# Minibinder mutants against palmitoyl-protein hydrolase

Target, palmitoyl-protein hydrolase: MGGAMALHLVYRYHQDVAGIFALSSFLNKDSVVYQAVENASQQPLPELLQCHGKVDELVFHSWAEETYSLLKKAGLSTSFHSFPDLNHQLCRQELELLRSWILKKVSL

Starting binder, the first reference: MRIRELEKEDEEIGVRLIFILEFDDDNNLVGGPIKPRPEKKLTKGEKRRVRKLAEKFLDRFEELVEELRYENNQ

Computed backbone of the complex, before any changes:
Amino acid sequence: MGGAMALHLVYRYHQDVAGIFALSSFLNKDSVVYQAVENASQQPLPELLQCHGKVDELVFHSWAEETYSLLKKAGLSTSFHSFPDLNHQLCRQELELLRSWILKKVSL
Amino acid sequence: MRIRELEKEDEEIGVRLIFILEFDDDNNLVGGPIKPRPEKKLTKGEKRRVRKLAEKFLDRFEELVEELRYENNQ
Repeated sequence: MGGAMALHLVYRYHQDVAGIFALSSFLNKDSVVYQAVENASQQPLPELLQCHGKVDELVFHSWAEETYSLLKKAGLSTSFHSFPDLNHQLCRQELELLRSWILKKVSL
Repeated sequence: MRIRELEKEDEEIGVRLIFILEFDDDNNLVGGPIKPRPEKKLTKGEKRRVRKLAEKFLDRFEELVEELRYENNQ
């Protein structure tokens, strides 16, 4: 499960974080994380930022889109950022987005 | 899968920043929770101080990401 550990850690166990990000990763459609989000007793849940390369050949962009859609359906505040020319790698633009997003989350 | 923790604290205002970073088998950063949500309402001065702490923290975060990528390419 490429990169899904953070999603499990937060939404199943530690919902008291300021936010969470997930890069080039996805959840299976039958993941328990969706039920955990739906059943959460703590409101609001941490906001999720997903980032994914559009031309990713290891974790297809459509798998991450499905994860985003199912998490939104479960009630999660989330955003999905696509990078048109990015494969399965971390680029500087992605790091800059993460930096800005993290600063926003910890400054509130 | 690899987990790394980065922590910084400002003892004067009682704020602790903890990043728990997830890396895949190729040492690519793939996720991370950002802890904690502040437990108290901060003044504008305290918010600026937290931002400066976070900026130093993010510099260290970017160094760690580059170190792991370098190690993977050796």

Every structure and outcome here comes from computational prediction, with nothing measured in an assay.

## 1. Gly32→Asn/Ile34→Val/Val50→Ser

In the binder's third strand, Gly32 forms backbone hydrogen bonds with target Phe21, and Ile34 with target Ala18 and Gly19. Ile34 also nestles against target Phe21, Trp101 and Ile102, while helical Val50 grazes target Val106.

The predicted effect on binding is strongly negative, and the mutant cannot be placed reliably. Disturbed strand pairing is a plausible cause, though the three replacements cannot be separated.

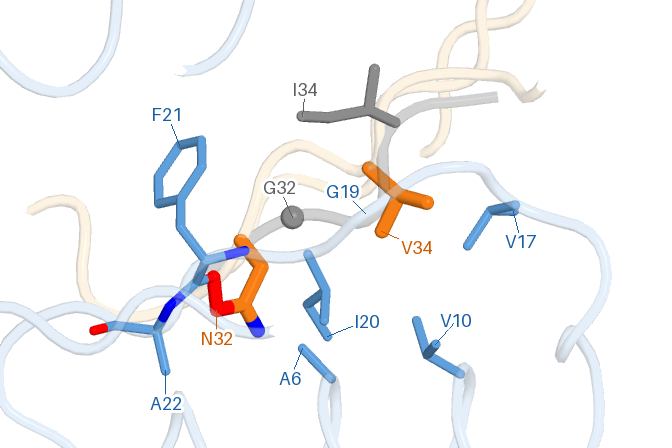
Ile34→Val and Gly32→Asn near target Val17, Gly19 and Phe21, with old side chains gray, new ones orange and target residues blue. Throughout, dashed lines are the polar contacts of just the one model drawn; a bond that most other predictions lack is treated as absent in the text.

## 2. Phe19→Tyr/Arg37→Lys

Binder Phe19, in the second strand, rests against target Ile102. Arg37, in the third, brushes target Asp16, Val17, Ala18 and Pro44.

The model indicates impaired binding, with no dependable pose. A tyrosine hydroxyl may be unwelcome beside a hydrophobic partner, but Lys37 could also contribute.

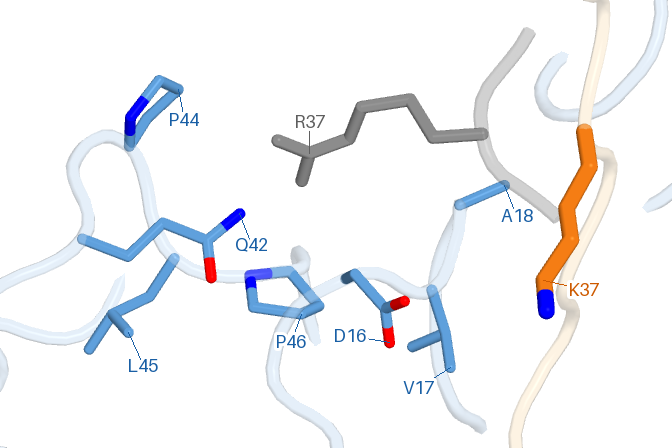
Arg37→Lys, overlaid on the reference pose, near target Asp16, Val17 and Pro44.

## 3. Met1→Asn

The binder's first residue lies against target Met5.

The mutant's predicted grip neither tightens nor loosens. Asn1 keeps that contact, suggesting the terminus does not need a hydrophobic side chain. Met1 stays.

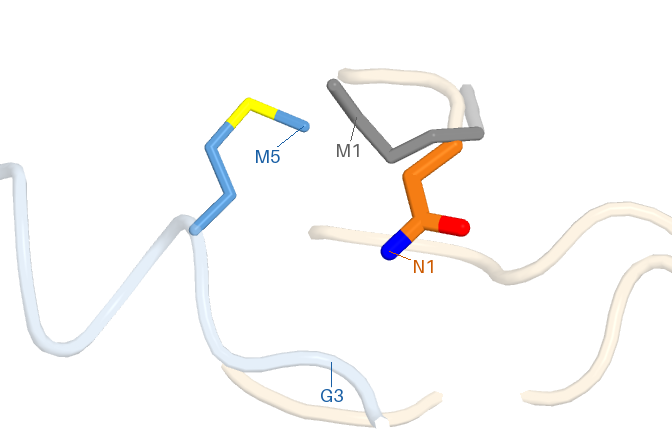
Met1→Asn beside target Gly3 and Met5.

## 4. Leu17→Ala/Phe19→Tyr/Arg69→Tyr

Binder Leu17 and Phe19, in the second strand, meet target Val106 and Ile102 respectively. Helical Arg69 skims target Leu90.

Predicted affinity trails that of the reference, and the placement is uncertain. Alanine may cover the target helix less well, but Tyr19 is again a suspect and Tyr69 is not excluded.

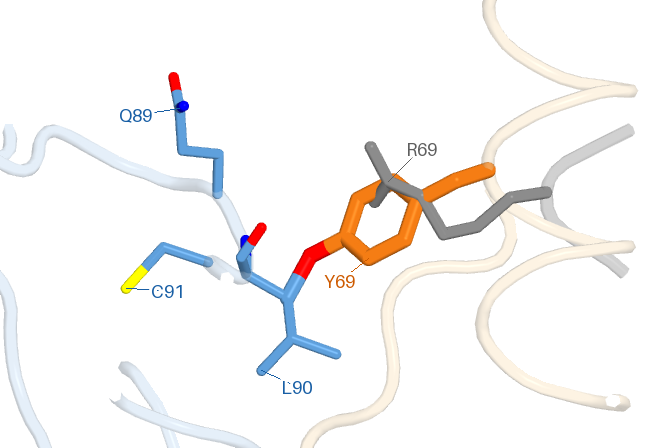
Arg69→Tyr near target Gln89, Leu90 and Cys91.

## 5. Ile34→Asn/Asp59→Tyr

Binder Ile34 sits among target Phe21, Trp101 and Ile102, and helical Asp59 forms a salt bridge with target Arg99.

The pair pushes predicted binding sharply downward, leaving no trustworthy pose. Either a polar amide in a hydrophobic site or the missing acidic partner for Arg99 could be responsible.

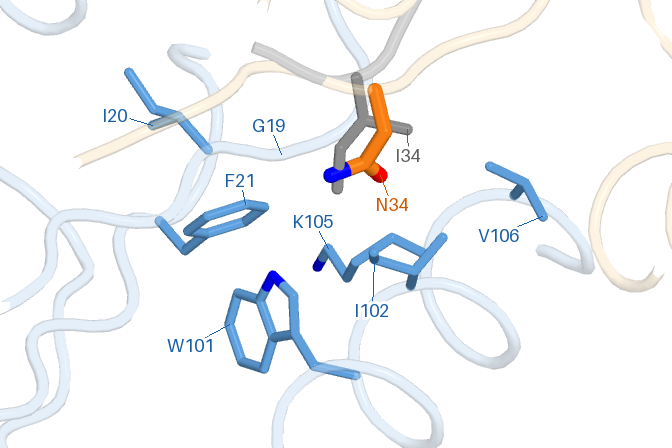
Ile34→Asn among target Phe21, Trp101 and Ile102.

## 6. Lys56→Arg

Lys56, on the binder helix, has no lasting contact with the target.

Judged against the reference, the computed effect on binding is neutral. Arg56 keeps the charge and likewise finds no partner. The reference is unchanged.

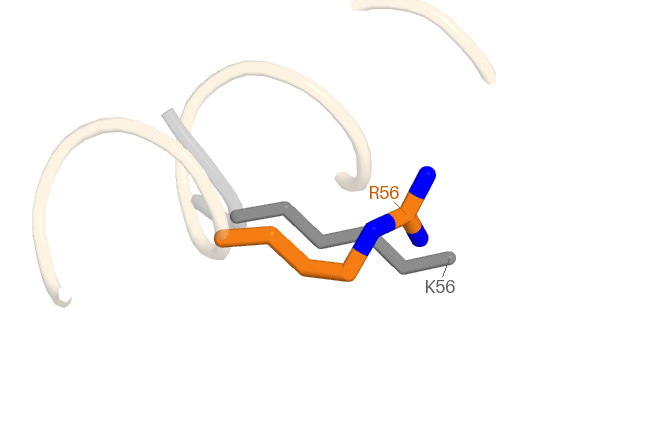
Lys56→Arg, with no target residue close enough to draw.

## 7. Phe19→His/Ile34→Val/Glu62→Asp

Binder Phe19 and Ile34 both contact target Ile102, while helical Glu62 pairs with target Arg99.

The predicted effect on binding is negative, with no convincing pose. Smaller side chains may leave Ile102 poorly covered, and aspartate may fall short of Arg99, but their shares are unknown.

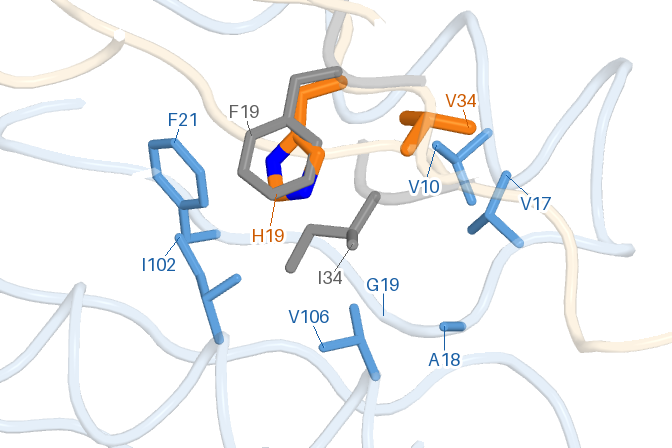
Ile34→Val and Phe19→His, overlaid on the reference pose, near target Phe21, Ile102 and Val106.

## 8. Phe61→Met

Phe61, on the binder helix, lightly touches target Leu95.

The model indicates improved binding, and this mutant becomes the reference. Met61 grazes target Leu98 instead. A flexible chain may fit here more easily than a rigid ring, though such light contacts explain little.

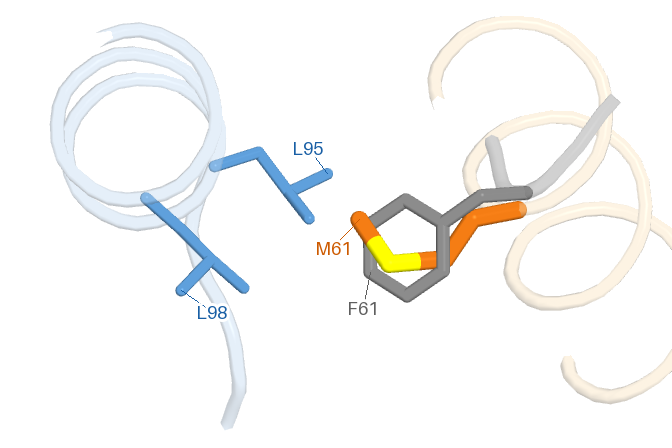
Phe61→Met beside target Leu95 and Leu98.

## 9. Pro36→Leu/Arg51→His

Binder Pro36, in the third strand, has no persistent target partner. Helical Arg51 leans on target Leu103.

The predicted grip tightens greatly, and both replacements are carried forward. Leu36 brushes target Val106, and His51 contacts target Leu103 and Ser107. Binder Arg37 gains a salt bridge and a hydrogen bond with target Asp16, although binder Glu39 also nears that like charge. Removing proline may let the strand settle, but His51 could matter as much.

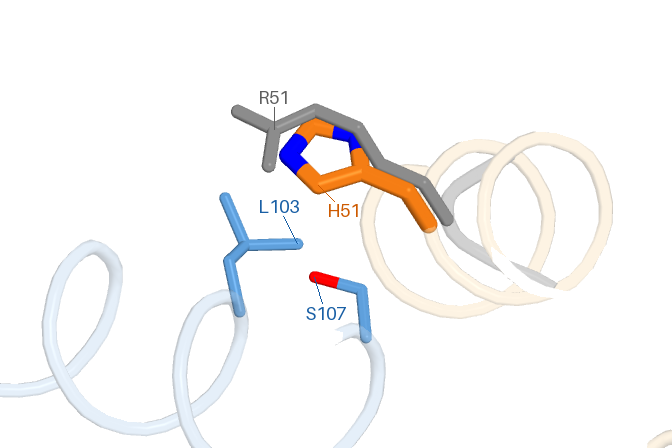
Arg51→His beside target Leu103 and Ser107.

## 10. Leu17→Phe/Ala54→Tyr/Met61→Phe

Binder Leu17 contacts target Val106. On the binder helix, Ala54 skims target Leu103 and Val106, and Met61 skims target Leu98.

Predicted affinity falls far below that of the reference. Tyr54 presses on Val106 and Phe61 on target Leu98 and Ile102, but Phe17 disengages and binder Arg37 loses its bonds to target Asp16. Three added rings may crowd the interface, and one reverses the favorable replacement of mutant 8.

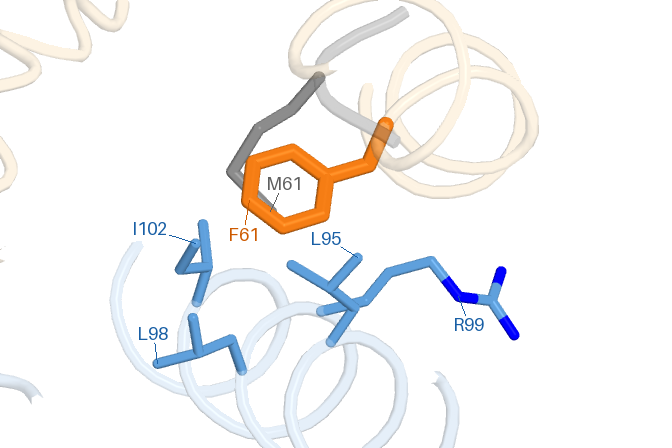
Met61→Phe near target Leu95, Leu98 and Ile102, with the old binder overlaid on the new pose.

## 11. Leu17→Ser/Glu22→Lys

In the binder's second strand, Leu17 meets target Val106. Glu22 hydrogen-bonds to the backbone of target Gly3 and Ala6 and lies against target Met5.

Together they drive predicted binding steeply downward. Ser17 loses its contact, and Lys22 touches Ala6 without hydrogen bonding. Lysine cannot accept hydrogen bonds from backbone amides at the start of this target helix, which may compound the loss of leucine.

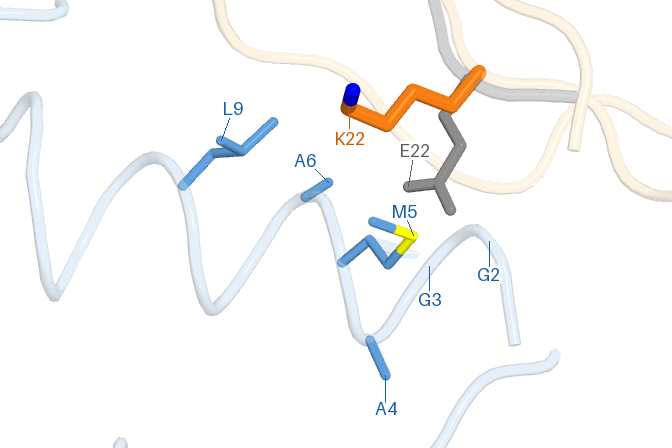
Glu22→Lys near target Gly3, Met5 and Ala6.

## 12. Val30→Phe/Ile34→Leu

In the binder's third strand, Val30 contacts target Gly3 and pairs with the backbone of target Leu23. Ile34 lies against target Phe21, Trp101 and Ile102.

Relative to the reference, the predicted effect on binding is a large reduction. Both positions keep their backbone bonds, but Phe30 trades Gly3 for target Ser24, and Leu34 loses Phe21. Side-chain shape seems to matter at one or both sites, perhaps because β-branched residues suit a strand.

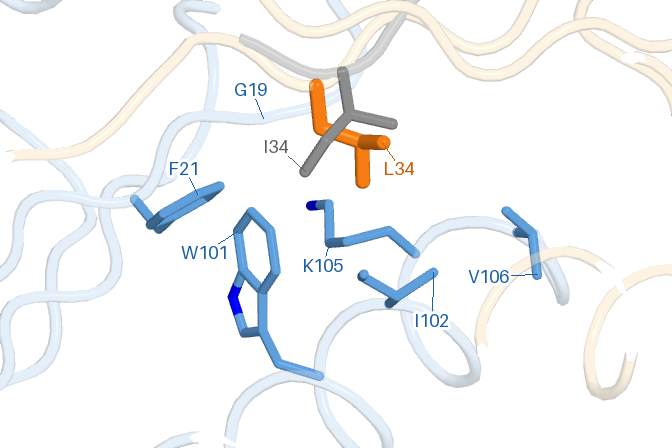
Ile34→Leu near target Phe21, Trp101 and Ile102.

## 13. Pro33→Ile

Binder Pro33, in the third strand, touches target Val10 and Val17.

The predicted effect on binding is positive, making this mutant the reference. Ile33 keeps both partners and adds target Ala6 and Leu9. Binder Lys35 gains a hydrogen bond to target Gln15, while the salt bridge from binder Arg37 to target Asp16 lapses. Isoleucine probably fills this hydrophobic patch better and favors strand geometry.

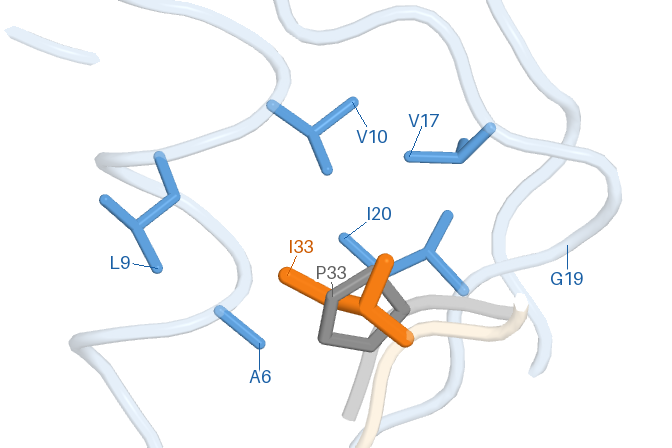
Pro33→Ile among target Ala6, Leu9, Val10 and Val17.

## 14. Met1→Asn

In the current reference, binder Met1 still rests against target Met5.

The model indicates unaltered binding, so Met1 remains. This time Asn1 only brushes target Gly2 and Gly3, suggesting that the Met5 contact contributes little.

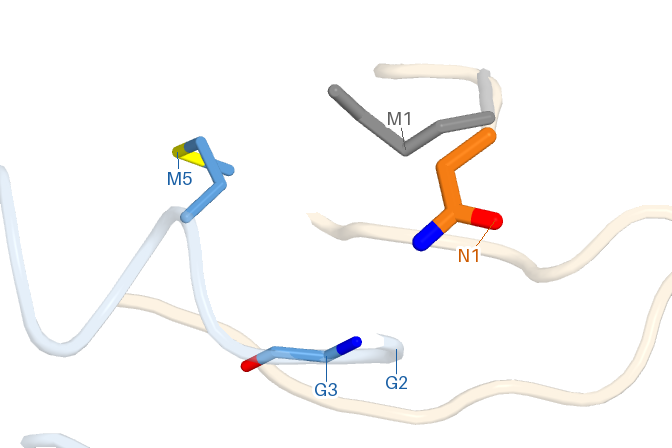
Met1→Asn near target Gly2, Gly3 and Met5.

## 15. Lys35→Asp

Binder Lys35, in the third strand, hydrogen-bonds to target Gln15 and contacts target Val17.

The predicted grip is neither tighter nor looser, and the replacement is not kept. Asp35 retains Val17 but loses Gln15, while binder Leu36 and Lys47 gain contacts with target Val106 and Leu108. The hydrogen bond appears dispensable, or its loss is offset.

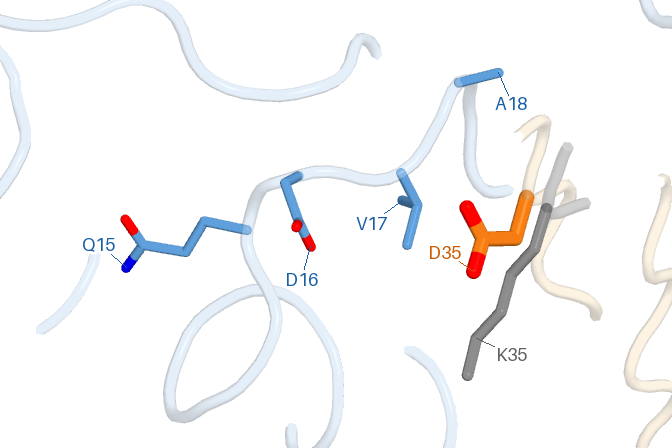
Lys35→Asp beside target Gln15, Asp16 and Val17.

## 16. Glu55→Lys

Glu55, on the binder helix, lies against target Leu103.

Predicted affinity roughly equals that of the reference, which stands. Lys55 holds the same contact, so the aliphatic stem probably matters more than the charge at its tip.

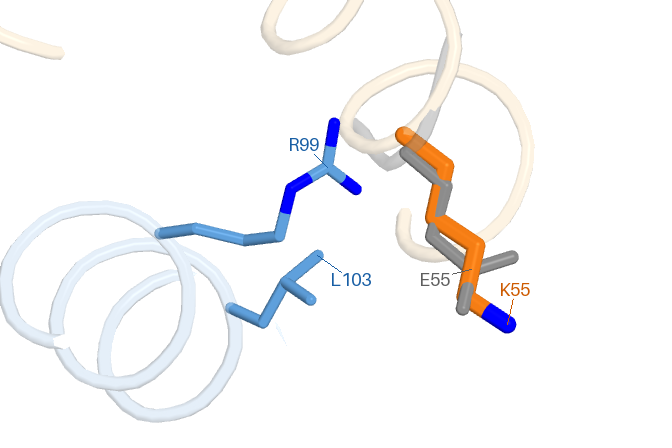
Glu55→Lys near target Arg99 and Leu103.

## 17. Glu22→Gln

Binder Glu22 hydrogen-bonds to the backbone of target Gly3, Met5 and Ala6.

The replacement moves predicted binding essentially nowhere, and Glu22 stays. Gln22 bonds to the backbone of target Gly2 and Ala6 and still contacts Gly3 and Met5. A neutral hydrogen-bond acceptor seems sufficient, consistent with the bonds lost by lysine in mutant 11.

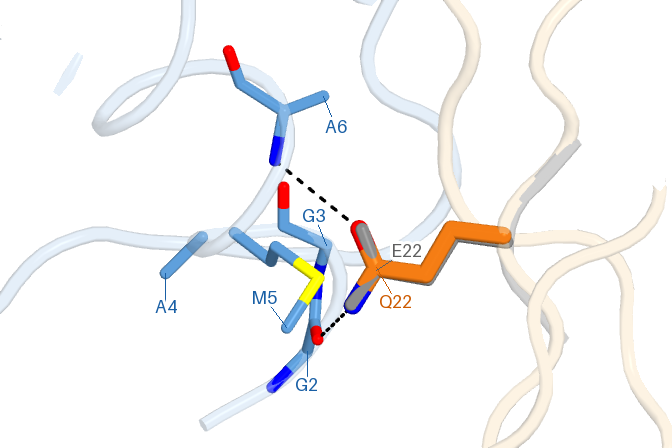
Glu22→Gln near target Gly2, Gly3, Met5 and Ala6.

## 18. Leu17→Val/Gly32→Arg/Arg37→Asn

Binder Leu17 now only grazes target Val106. Gly32 pairs with the backbone of target Phe21, and Arg37 bonds to that of target Asp16.

Against the reference, predicted binding is greatly reduced, and the pose shifts. Arg32 gives up the Phe21 pairing and reaches target Gln15, Val17 and Ile20. Asn37 loses its partner, while Val17 of the binder still grazes target Val106. A bulky residue at 32 may displace the strand, though this mutant does not isolate it.

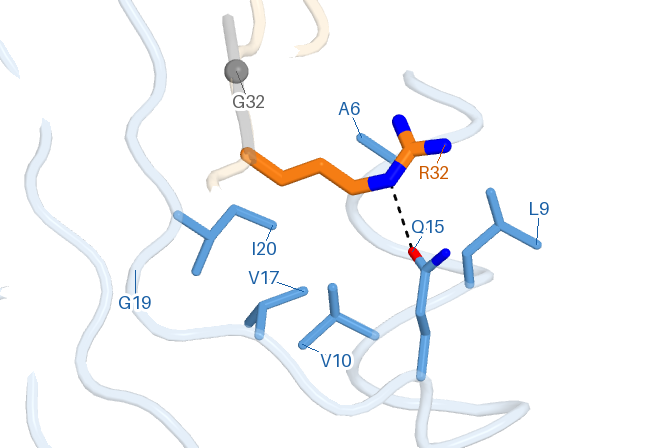
Gly32→Arg near target Gln15, Val17 and Ile20.

## 19. Gly31→Ala/Lys56→Arg/Val65→Ile

Binder Gly31, in the third strand, skims target Phe21, Ala22 and Leu23. On the binder helix, Lys56 has no regular partner and Val65 contacts target Leu90.

The predicted effect on binding is positive, and all three replacements are kept. Ala31 lightly touches target Gly3, Ala6, Phe21 and Ala22, Ile65 retains Leu90, and binder Ile33 gains target Ile20. Arg56 remains unpartnered and was neutral in mutant 6, so a steadier strand from Ala31 or a closer fit from Ile65 is the likelier explanation.

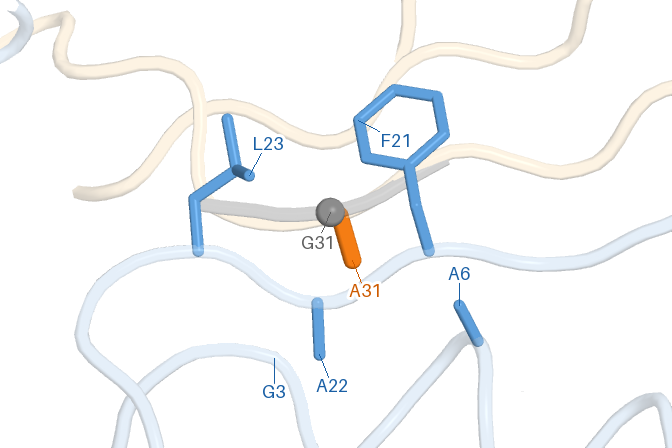
Gly31→Ala near target Gly3, Ala6, Phe21 and Ala22.

## The resulting binder

Mutant 19 is the best overall, with a confidently modelled interface and predicted binding far better than the start. It carries Gly31→Ala/Pro33→Ile/Pro36→Leu/Arg51→His/Lys56→Arg/Phe61→Met/Val65→Ile.

Final sequence: MRIRELEKEDEEIGVRLIFILEFDDDNNLVAGIIKLRPEKKLTKGEKRRVHKLAERFLDRMEELIEELRYENNQ

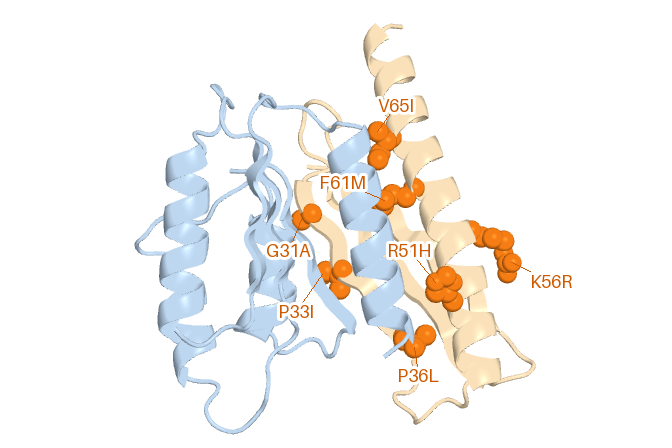
The whole final complex, with the target pale blue, the binder pale orange and side chains that differ from the start as orange spheres.

## What the predictions favor

The predictions favor a binder strand that pairs, through positions 30, 32 and 34, with the backbone of target Leu23, Phe21, Gly19 and Ala18. Its preferred residues are Val30, a small residue at 31, Gly32 and two isoleucines: Ile33 for the target patch around Ala6, Val10 and Val17, and Ile34 for target Phe21 and Ile102. Binder Phe19 also covers Ile102, and an acceptor such as Glu or Gln at 22 meets the target's first helix.

On the binder helix, the favored design places Val50, His51 and Leu58 against target Ile102, Leu103 and Val106, and Ile65 against target Leu90. Methionine is preferred to phenylalanine at 61. Binder Asp59 and Glu62 supply acidic partners for target Arg99, with Glu62 also reaching target Arg92. Binder positions 1, 35, 55 and 56 tolerate the replacements tried.

The predictions argue against proline at binder position 33, and possibly 36. They also caution against bulk at 30, 32 or 54, lysine at 22, and replacing Leu17, Phe19, Ile34, Arg37 or the acids at 59 and 62. These cautions come from combined replacements, so each is less certain than the single-replacement results at 33 and 61.